Redesigning a minibinder against an AraC family regulator

The binder covered a mostly helical surface on a putative AraC family transcriptional regulator from Pedobacter sp. BAL39. The patch combined valine, leucine and proline with threonines, serines, histidines and several charged side chains. All structures and binding outcomes here were predicted by computer, not measured.

Target sequence: MEMRNIKMERLNLIIHNSANTAPNRIFNLFSTLLEKQFPVEDHTQPIELRSPSEFASRLNIHVNHLNRTLKTIAQKTTSQLINERILREAKSLLRHTDWSVATISFVLGFSELTNFHTFFKKHTNWSPVRFRHSFSS

Starting binder, 64 residues: MSDDDIRRRGMSPEDLLKLLRQELKRFLREMKKIKDPEDRADIFEEYFEAFDDLLKRLRKAEKQ

This is the structural model for those sequences.
């Protein structure tokens, strides 16, 4: 009797915390929007949402609200979460496709190839072309 | 060139030539900003891939 009541109370707290918190809903919606853009399969179309402001606009919230929420839930800024996912995709495309570095830069939403080059080298210590060659003999 | 034009798979030779000119202008502009010799060499290779891809697409479009 007492053990059953404790388990039910704990379950209700889990359901309440998961179902009713606006920060968790915002984080889940952001994550869904981010992940729907990947994997990139069409080399002729860039991802639609790239900047924190574009995500915030799609969610109908201010970008400062989105950033505070993601810092609370994930301890990372909106930019950090987006850039981490972009970097993961960049590595996958460089390794698994024969697409040019310029094409990869374009589909990942970089306005200039040099911006992608700098971004990739900053986070991996490799240029994109050197990273690709490291998997070839 | 608009994002919709980039999405079109059957770009005309004229469209591809326009894109090539745009990429050449970008290359000249961007290389002025890069000072590190290793970055310059790697970025040059990355742009060369882009030009090579555009030239291949142009050759295919002219045969159609």
């Amino acid at each position: 009797m007492e053990m059953r009541n404790i388990k039910m109370e704990r379950l209700n707290l889990i359901i309440h915390n998961s179902a009713n918190t606006a920060p968790n809903r915002i984080f889940n919606l952001f994550s869904t929007l981010l992940e729907k853009q990947f994997p990139v399969e069409d080399h002729t179309q860039p991802i639609e949402l790239r900047s924190p402001s574009e995500f915030a606009s799609r969610l109908n919230i201010h970008v400062n609200h989105l950033n505070r929420t993601l810092k609370t839930i994930a301890q990372k800024t909106t930019s950090q979460l987006i850039n981490e996912r972009i970097l993961r995709e960049a590595k996958s495309l460089l390794r698994h496709t024969d697409w040019s570095v310029a094409t990869i830069s374009f589909v990942l939403g970089f306005s200039e190839l040099t911006n992608f080059h700098t971004f990739f080298k900053k986070h991996t210590n490799w240029s994109p072309v050197r990273f690709r060659h490291s998997f070839s003999s | 060139m608009s994002d919709d034009d980039i999405r079109r798979r059957g770009m005309s030779p004229e469209d591809l030539l326009k894109l090539l000119r745009q990429e050449l202008k970008r290359f000249l502009r961007e290389m002025k900003k890069i000072k590190d010799p290793e970055d310059r060499a790697d970025i040059f290779e990355e742009y060369f891939e882009a030009f090579d891809d555009l030239l291949k697409r142009l050759r295919k479009a002219e045969k159609q």

The binder's third helix made most of the contacts, while its second lay against the target's Glu112 and Thr114. Below, residues numbered 100 or higher belong to the target, and the rest to the binder unless stated. Each step modified the current lead, meaning the best design up to that point.

1. E30Y, I43Y and E49R sent predicted affinity sharply down. Glu30 had hydrogen-bonded to Thr114, Ile43 had rested against Thr114 and His117, and Glu49 had bonded to the backbone of Val101. The variant could not be placed reliably on the target, so there were no new contacts to interpret.

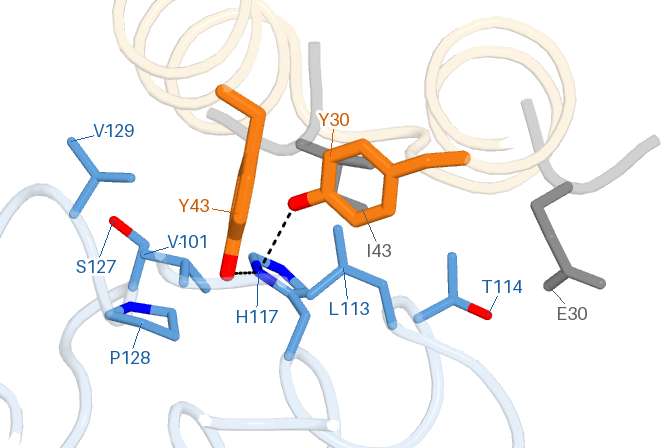
I43Y and E30Y near the target's Leu113, Thr114 and His117, with old side chains gray, new ones orange and target residues blue. The close-ups each come from a single predicted structure, whose polar contacts are dashed; a bond that most other predictions lack is treated as absent in the text.

2. Next came I6A, R9A and E30F, which hurt predicted binding. Positions 6 and 9 had no lasting target contact before or after. Phe30 lay against Thr114 without the glutamate's hydrogen bond, while Arg26 lost its salt bridge to Glu112 and Ile43 left Thr114. Those losses may have mattered, but could not be pinned on one change.

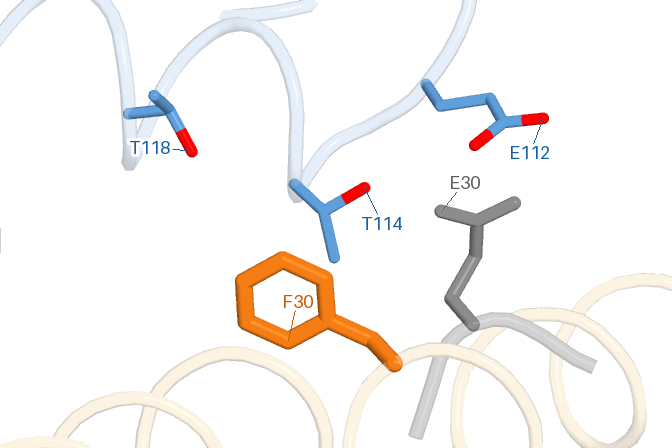
E30F beside the target's Glu112, Thr114 and Thr118.

3. Following E46V, E49A and D53A, the binder was predicted to bind far more weakly. Glu46 had sat among Val101, Leu113, Pro128 and Val129, hydrogen-bonding to His117 and the Val129 backbone. Val46 offered only nonpolar contact with Val101, Ala102 and Leu113. Ala49 lost the Val101 backbone bond, position 53 stayed unengaged, and the binder shifted, plausibly because its polar anchors were gone.

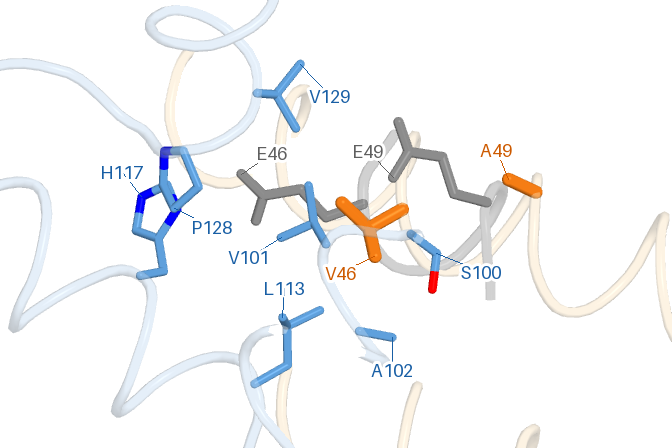
E46V and E49A with the target's Val101, Leu113, His117 and Val129.

4. D42W, E46V and A50Q greatly weakened computed binding. Asp42 had formed a hydrogen bond to Ser127 and a salt bridge to Arg130, whereas Ala50 had only grazed Ala102. No dependable complex emerged, so the removal of two well-connected carboxylates was only a possible explanation.

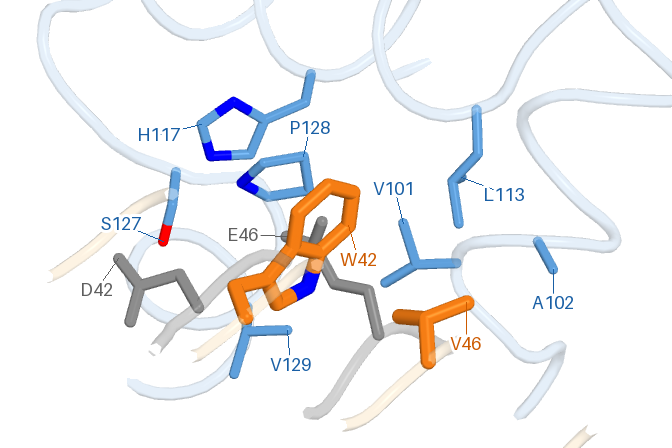
E46V and D42W near the target's His117, Ser127, Pro128 and Val129.

5. In the modelling, the variant with E46Q, Y47L and A50L bound far less favorably than the current lead. It neutralized position 46, removed the tyrosine that had leaned on Leu113, and added bulk beside Ala102. Its position on the target was too uncertain to show which mattered.

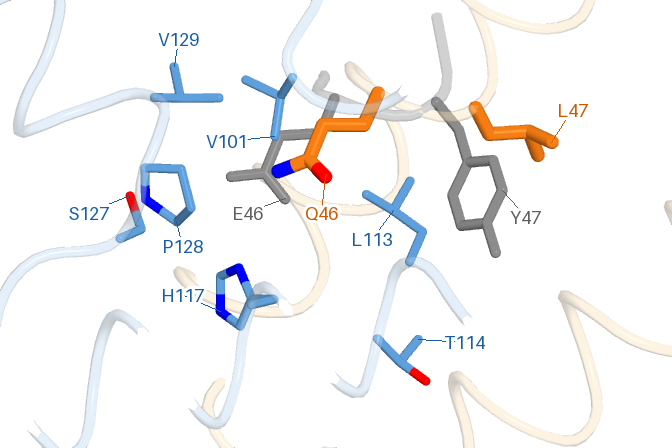
E46Q and Y47L with the target's Val101, Leu113, Thr114 and His117.

6. Carrying D53I, the binder was expected to bind much like the current lead. Asp53 had held no steady contact and isoleucine merely brushed Ser100, apparently burying too little surface to help. The change was not kept.

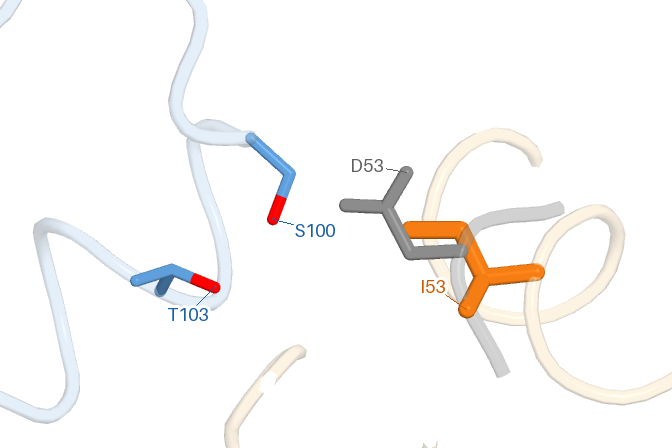
D53I beside the target's Ser100 and Thr103.

7. With S2T, predicted affinity stayed about level. Neither serine nor threonine in this loop near the binder's amino terminus engaged the target, and the starting design remained the current lead.

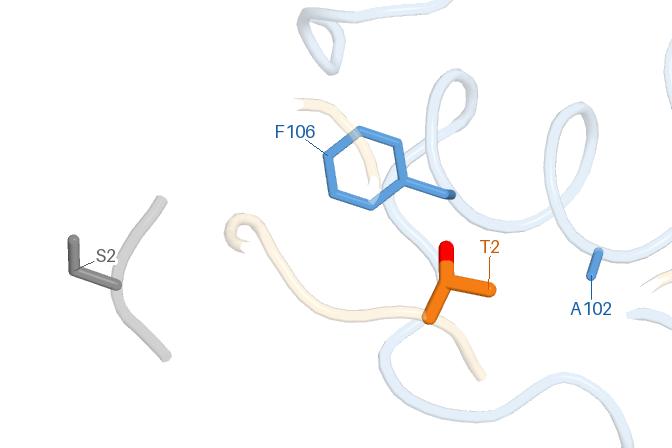
S2T, with the old binder superimposed on the new pose and the target's Ala102 and Phe106 drawn.

8. Then came D39E, in the third helix, which helped predicted binding and was carried forward. Glutamate kept the aspartate's salt bridge to Lys121 but not its hydrogen bond to His117. Elsewhere Arg7 met Phe106 and Tyr47 met Thr114, while Glu30 stopped pressing against Glu112 and Ile43 left Thr114. The extra methylene may have let the binder settle differently while preserving the charge pair, though the local contacts alone did not explain the gain.

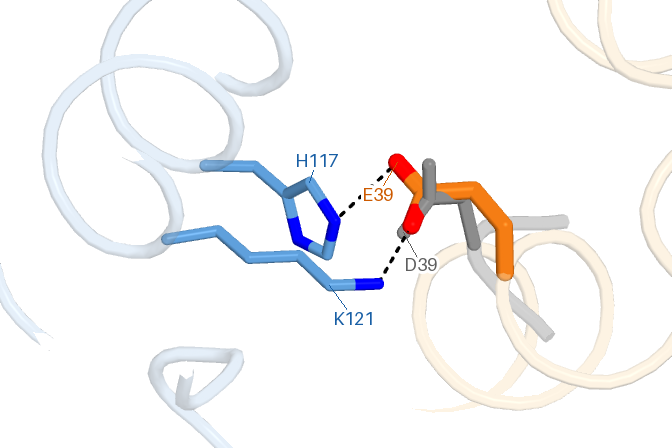
D39E with the target's His117 and Lys121.

9. Following R40K, modelled binding was about as strong as before. Although position 40 lay on the third helix, neither basic side chain held on to the target, and arginine was retained.

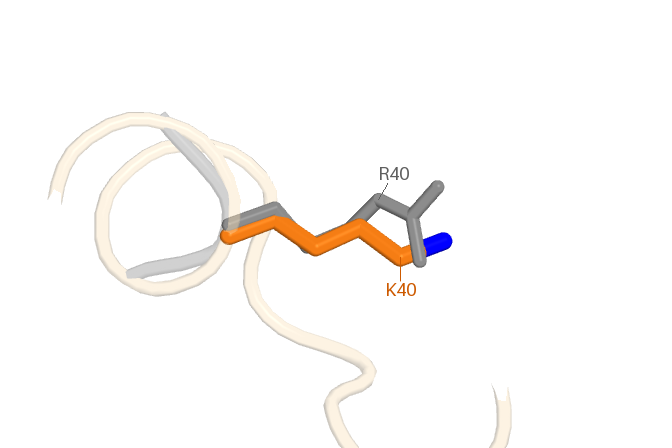
R40K, with no target residue close enough to be drawn.

10. E39D, E45G and E46A weakened predicted binding severely. The reversion to Asp39 restored its bond to His117, but Gly45 gave up contact with Val129 and a hydrogen bond to His133. Ala46 reached only Val101 and Leu113, without the bonds to His117 and the Val129 backbone. Stripping these neighbouring side chains probably added to the cost of undoing D39E.

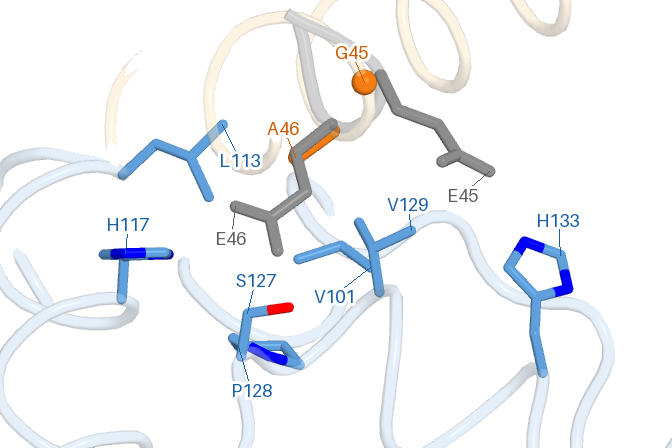
E46A and E45G near the target's His117, Val129 and His133.

11. In the calculations, the R8H, E39Q and E49R variant bound far less favorably than the current lead. Arg8 had touched the target's Pro46, and Glu39 had paired with Lys121. Glu49 had by now added contact with Ser100 and a salt bridge to Arg132 to its Val101 bond. Removing one negative charge and reversing another beside basic partners may have been costly, but there was no trustworthy structure to check.

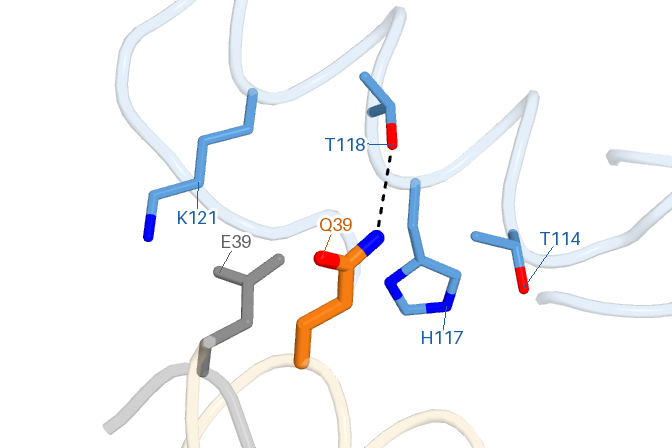
E39Q beside the target's His117, Thr118 and Lys121.

12. Carrying E46M alone, the binder was predicted to bind far worse than the current lead. Methionine fitted against Val101, Leu113 and His117 but made neither of the glutamate's hydrogen bonds. Arg26 also parted from Glu112, and Asp42 lost its bond to Ser127 while gaining a salt bridge to Lys121. This isolated change suggested that, with the surrounding residues unaltered, nonpolar packing could not replace the carboxylate's bonds.

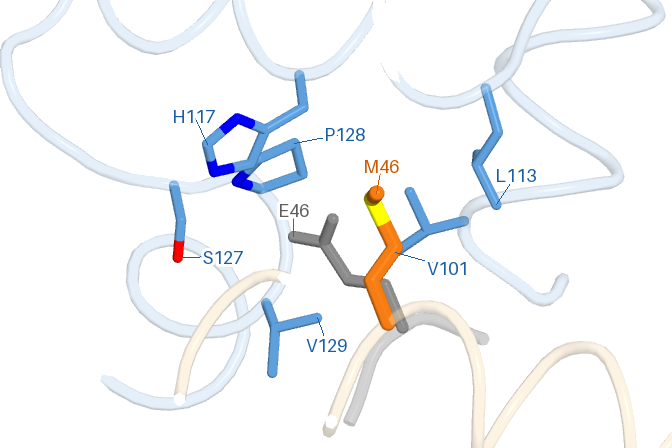
E46M among the target's Val101, Leu113, His117 and Val129.

13. D4Q, E38K and E46V brought predicted affinity down. Gln4 lay more fully against Phe106 than aspartate had, but Lys38 lost the glutamate's salt bridge to Arg130. Val46 touched Val101, Leu113 and Val129 without hydrogen bonding, and Asp42 again traded its Ser127 bond for Lys121. The lost polar links seemed to outweigh the added packing.

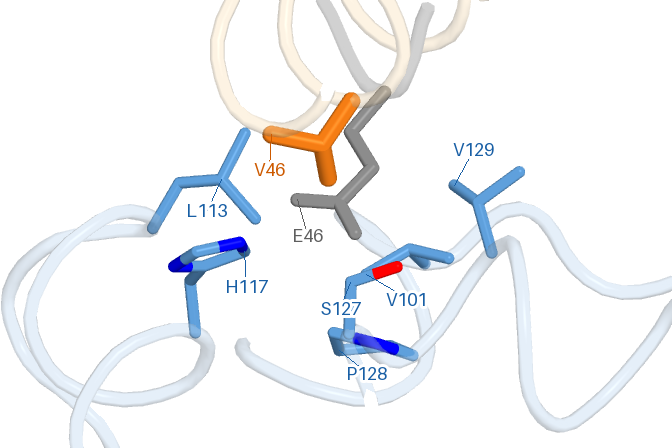
E46V with the target's Val101, Leu113, His117 and Val129.

14. The next step combined R26T, E46L and E49W, which made little difference to predicted binding and were not kept. Thr26 lost the salt bridge to Glu112, and Leu46 lay against Leu113 and His117 without hydrogen bonds. Trp49 abandoned Ser100, Val101 and Arg132 to rest on Val129 and His133. Its broad ring may have offset the losses, or leucine may have fitted better than other replacements at 46, but neither was tested alone.

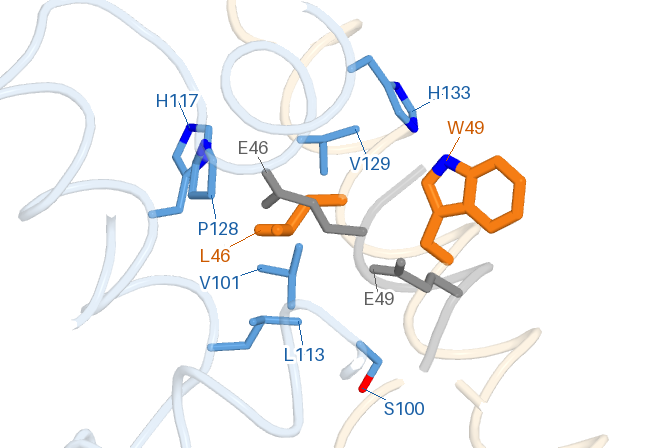
E46L and E49W near the target's Leu113, His117, Val129 and His133.

15. Following D3E, the binder was expected to bind about as strongly as before. Neither acid at this first-helix position made lasting contact with the target, and the current lead still carried only D39E.

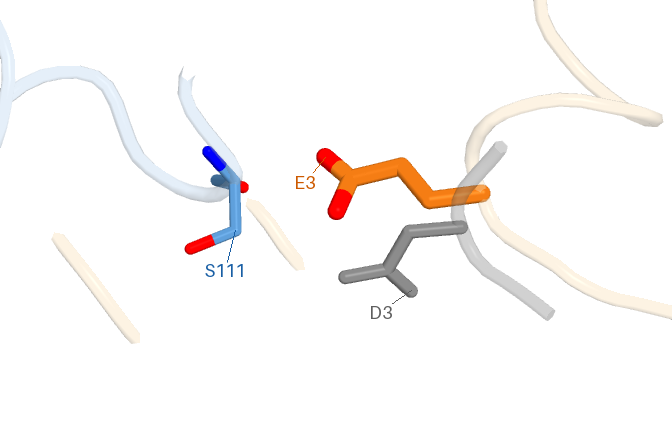
D3E with the target's Ser111.

16. I6A, E30F and I43V strengthened predicted binding and were kept. Position 6 stayed out of the interface. Glu30 had bonded to Thr114 but sat near the like charge of Glu112, whereas Phe30 lay across Thr114 and His117. Val43 preserved the isoleucine's contact with His117, and Glu39 and Glu45 gained packing against Lys121 and His133, respectively. Perhaps the smaller valine made room for the ring while charge repulsion was relieved. I6A and E30F had also appeared in the unfavorable step 2, with R9A and without D39E or I43V, so context apparently mattered and no single change could take the credit.

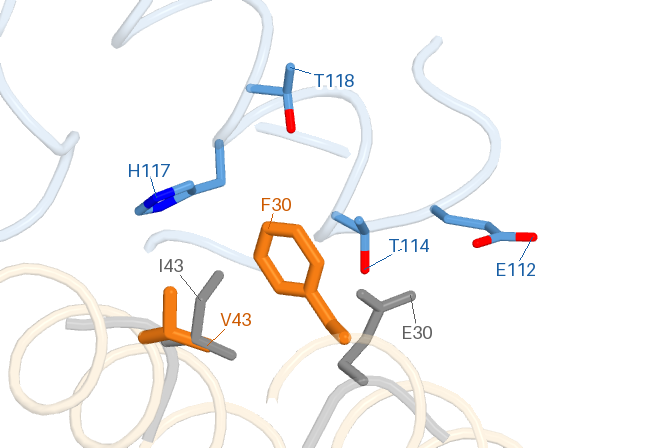
E30F and I43V beside the target's Glu112, Thr114, His117 and Thr118.

The best design came from step 16 and carried I6A, E30F, D39E and I43V. It was predicted to bind far better than the starting binder, with a confidently modelled interface.

Final sequence: MSDDDARRRGMSPEDLLKLLRQELKRFLRFMKKIKDPEERADVFEEYFEAFDDLLKRLRKAEKQ

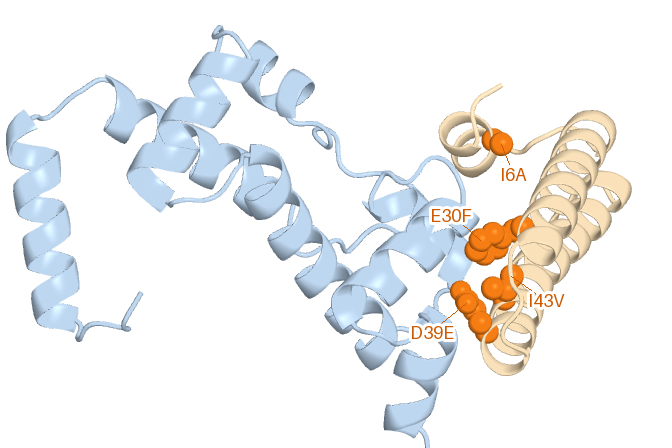
The whole final complex, with the target pale blue, the binder pale orange and the side chains that differ from the start as orange spheres.

Overall, the predictions favored an acidic face on the binder's third helix. The clearest case was Glu46, which lay among nonpolar target residues while hydrogen-bonding to His117 and the Val129 backbone. Position 39, beside Lys121 and His117, did better with glutamate than aspartate. Asp42 held Ser127 and Arg130, Glu45 held His133, Tyr47 met Leu113 and Thr114, and Glu49 bonded to the Val101 backbone, although none of these was varied alone. On the second helix, Arg26 supplied a positive partner for Glu112. Over Thr114 and His117, the favored arrangement was an aromatic Phe30 together with a compact, nonpolar Val43.

The predictions argued against replacing Glu46, which broke even only as leucine alongside R26T and E49W. They also disfavored the combinations that put positive charge at 38 or 49, tryptophan at 42, or tyrosines at both 30 and 43. Conservative changes away from the interface offered no clear predicted gain.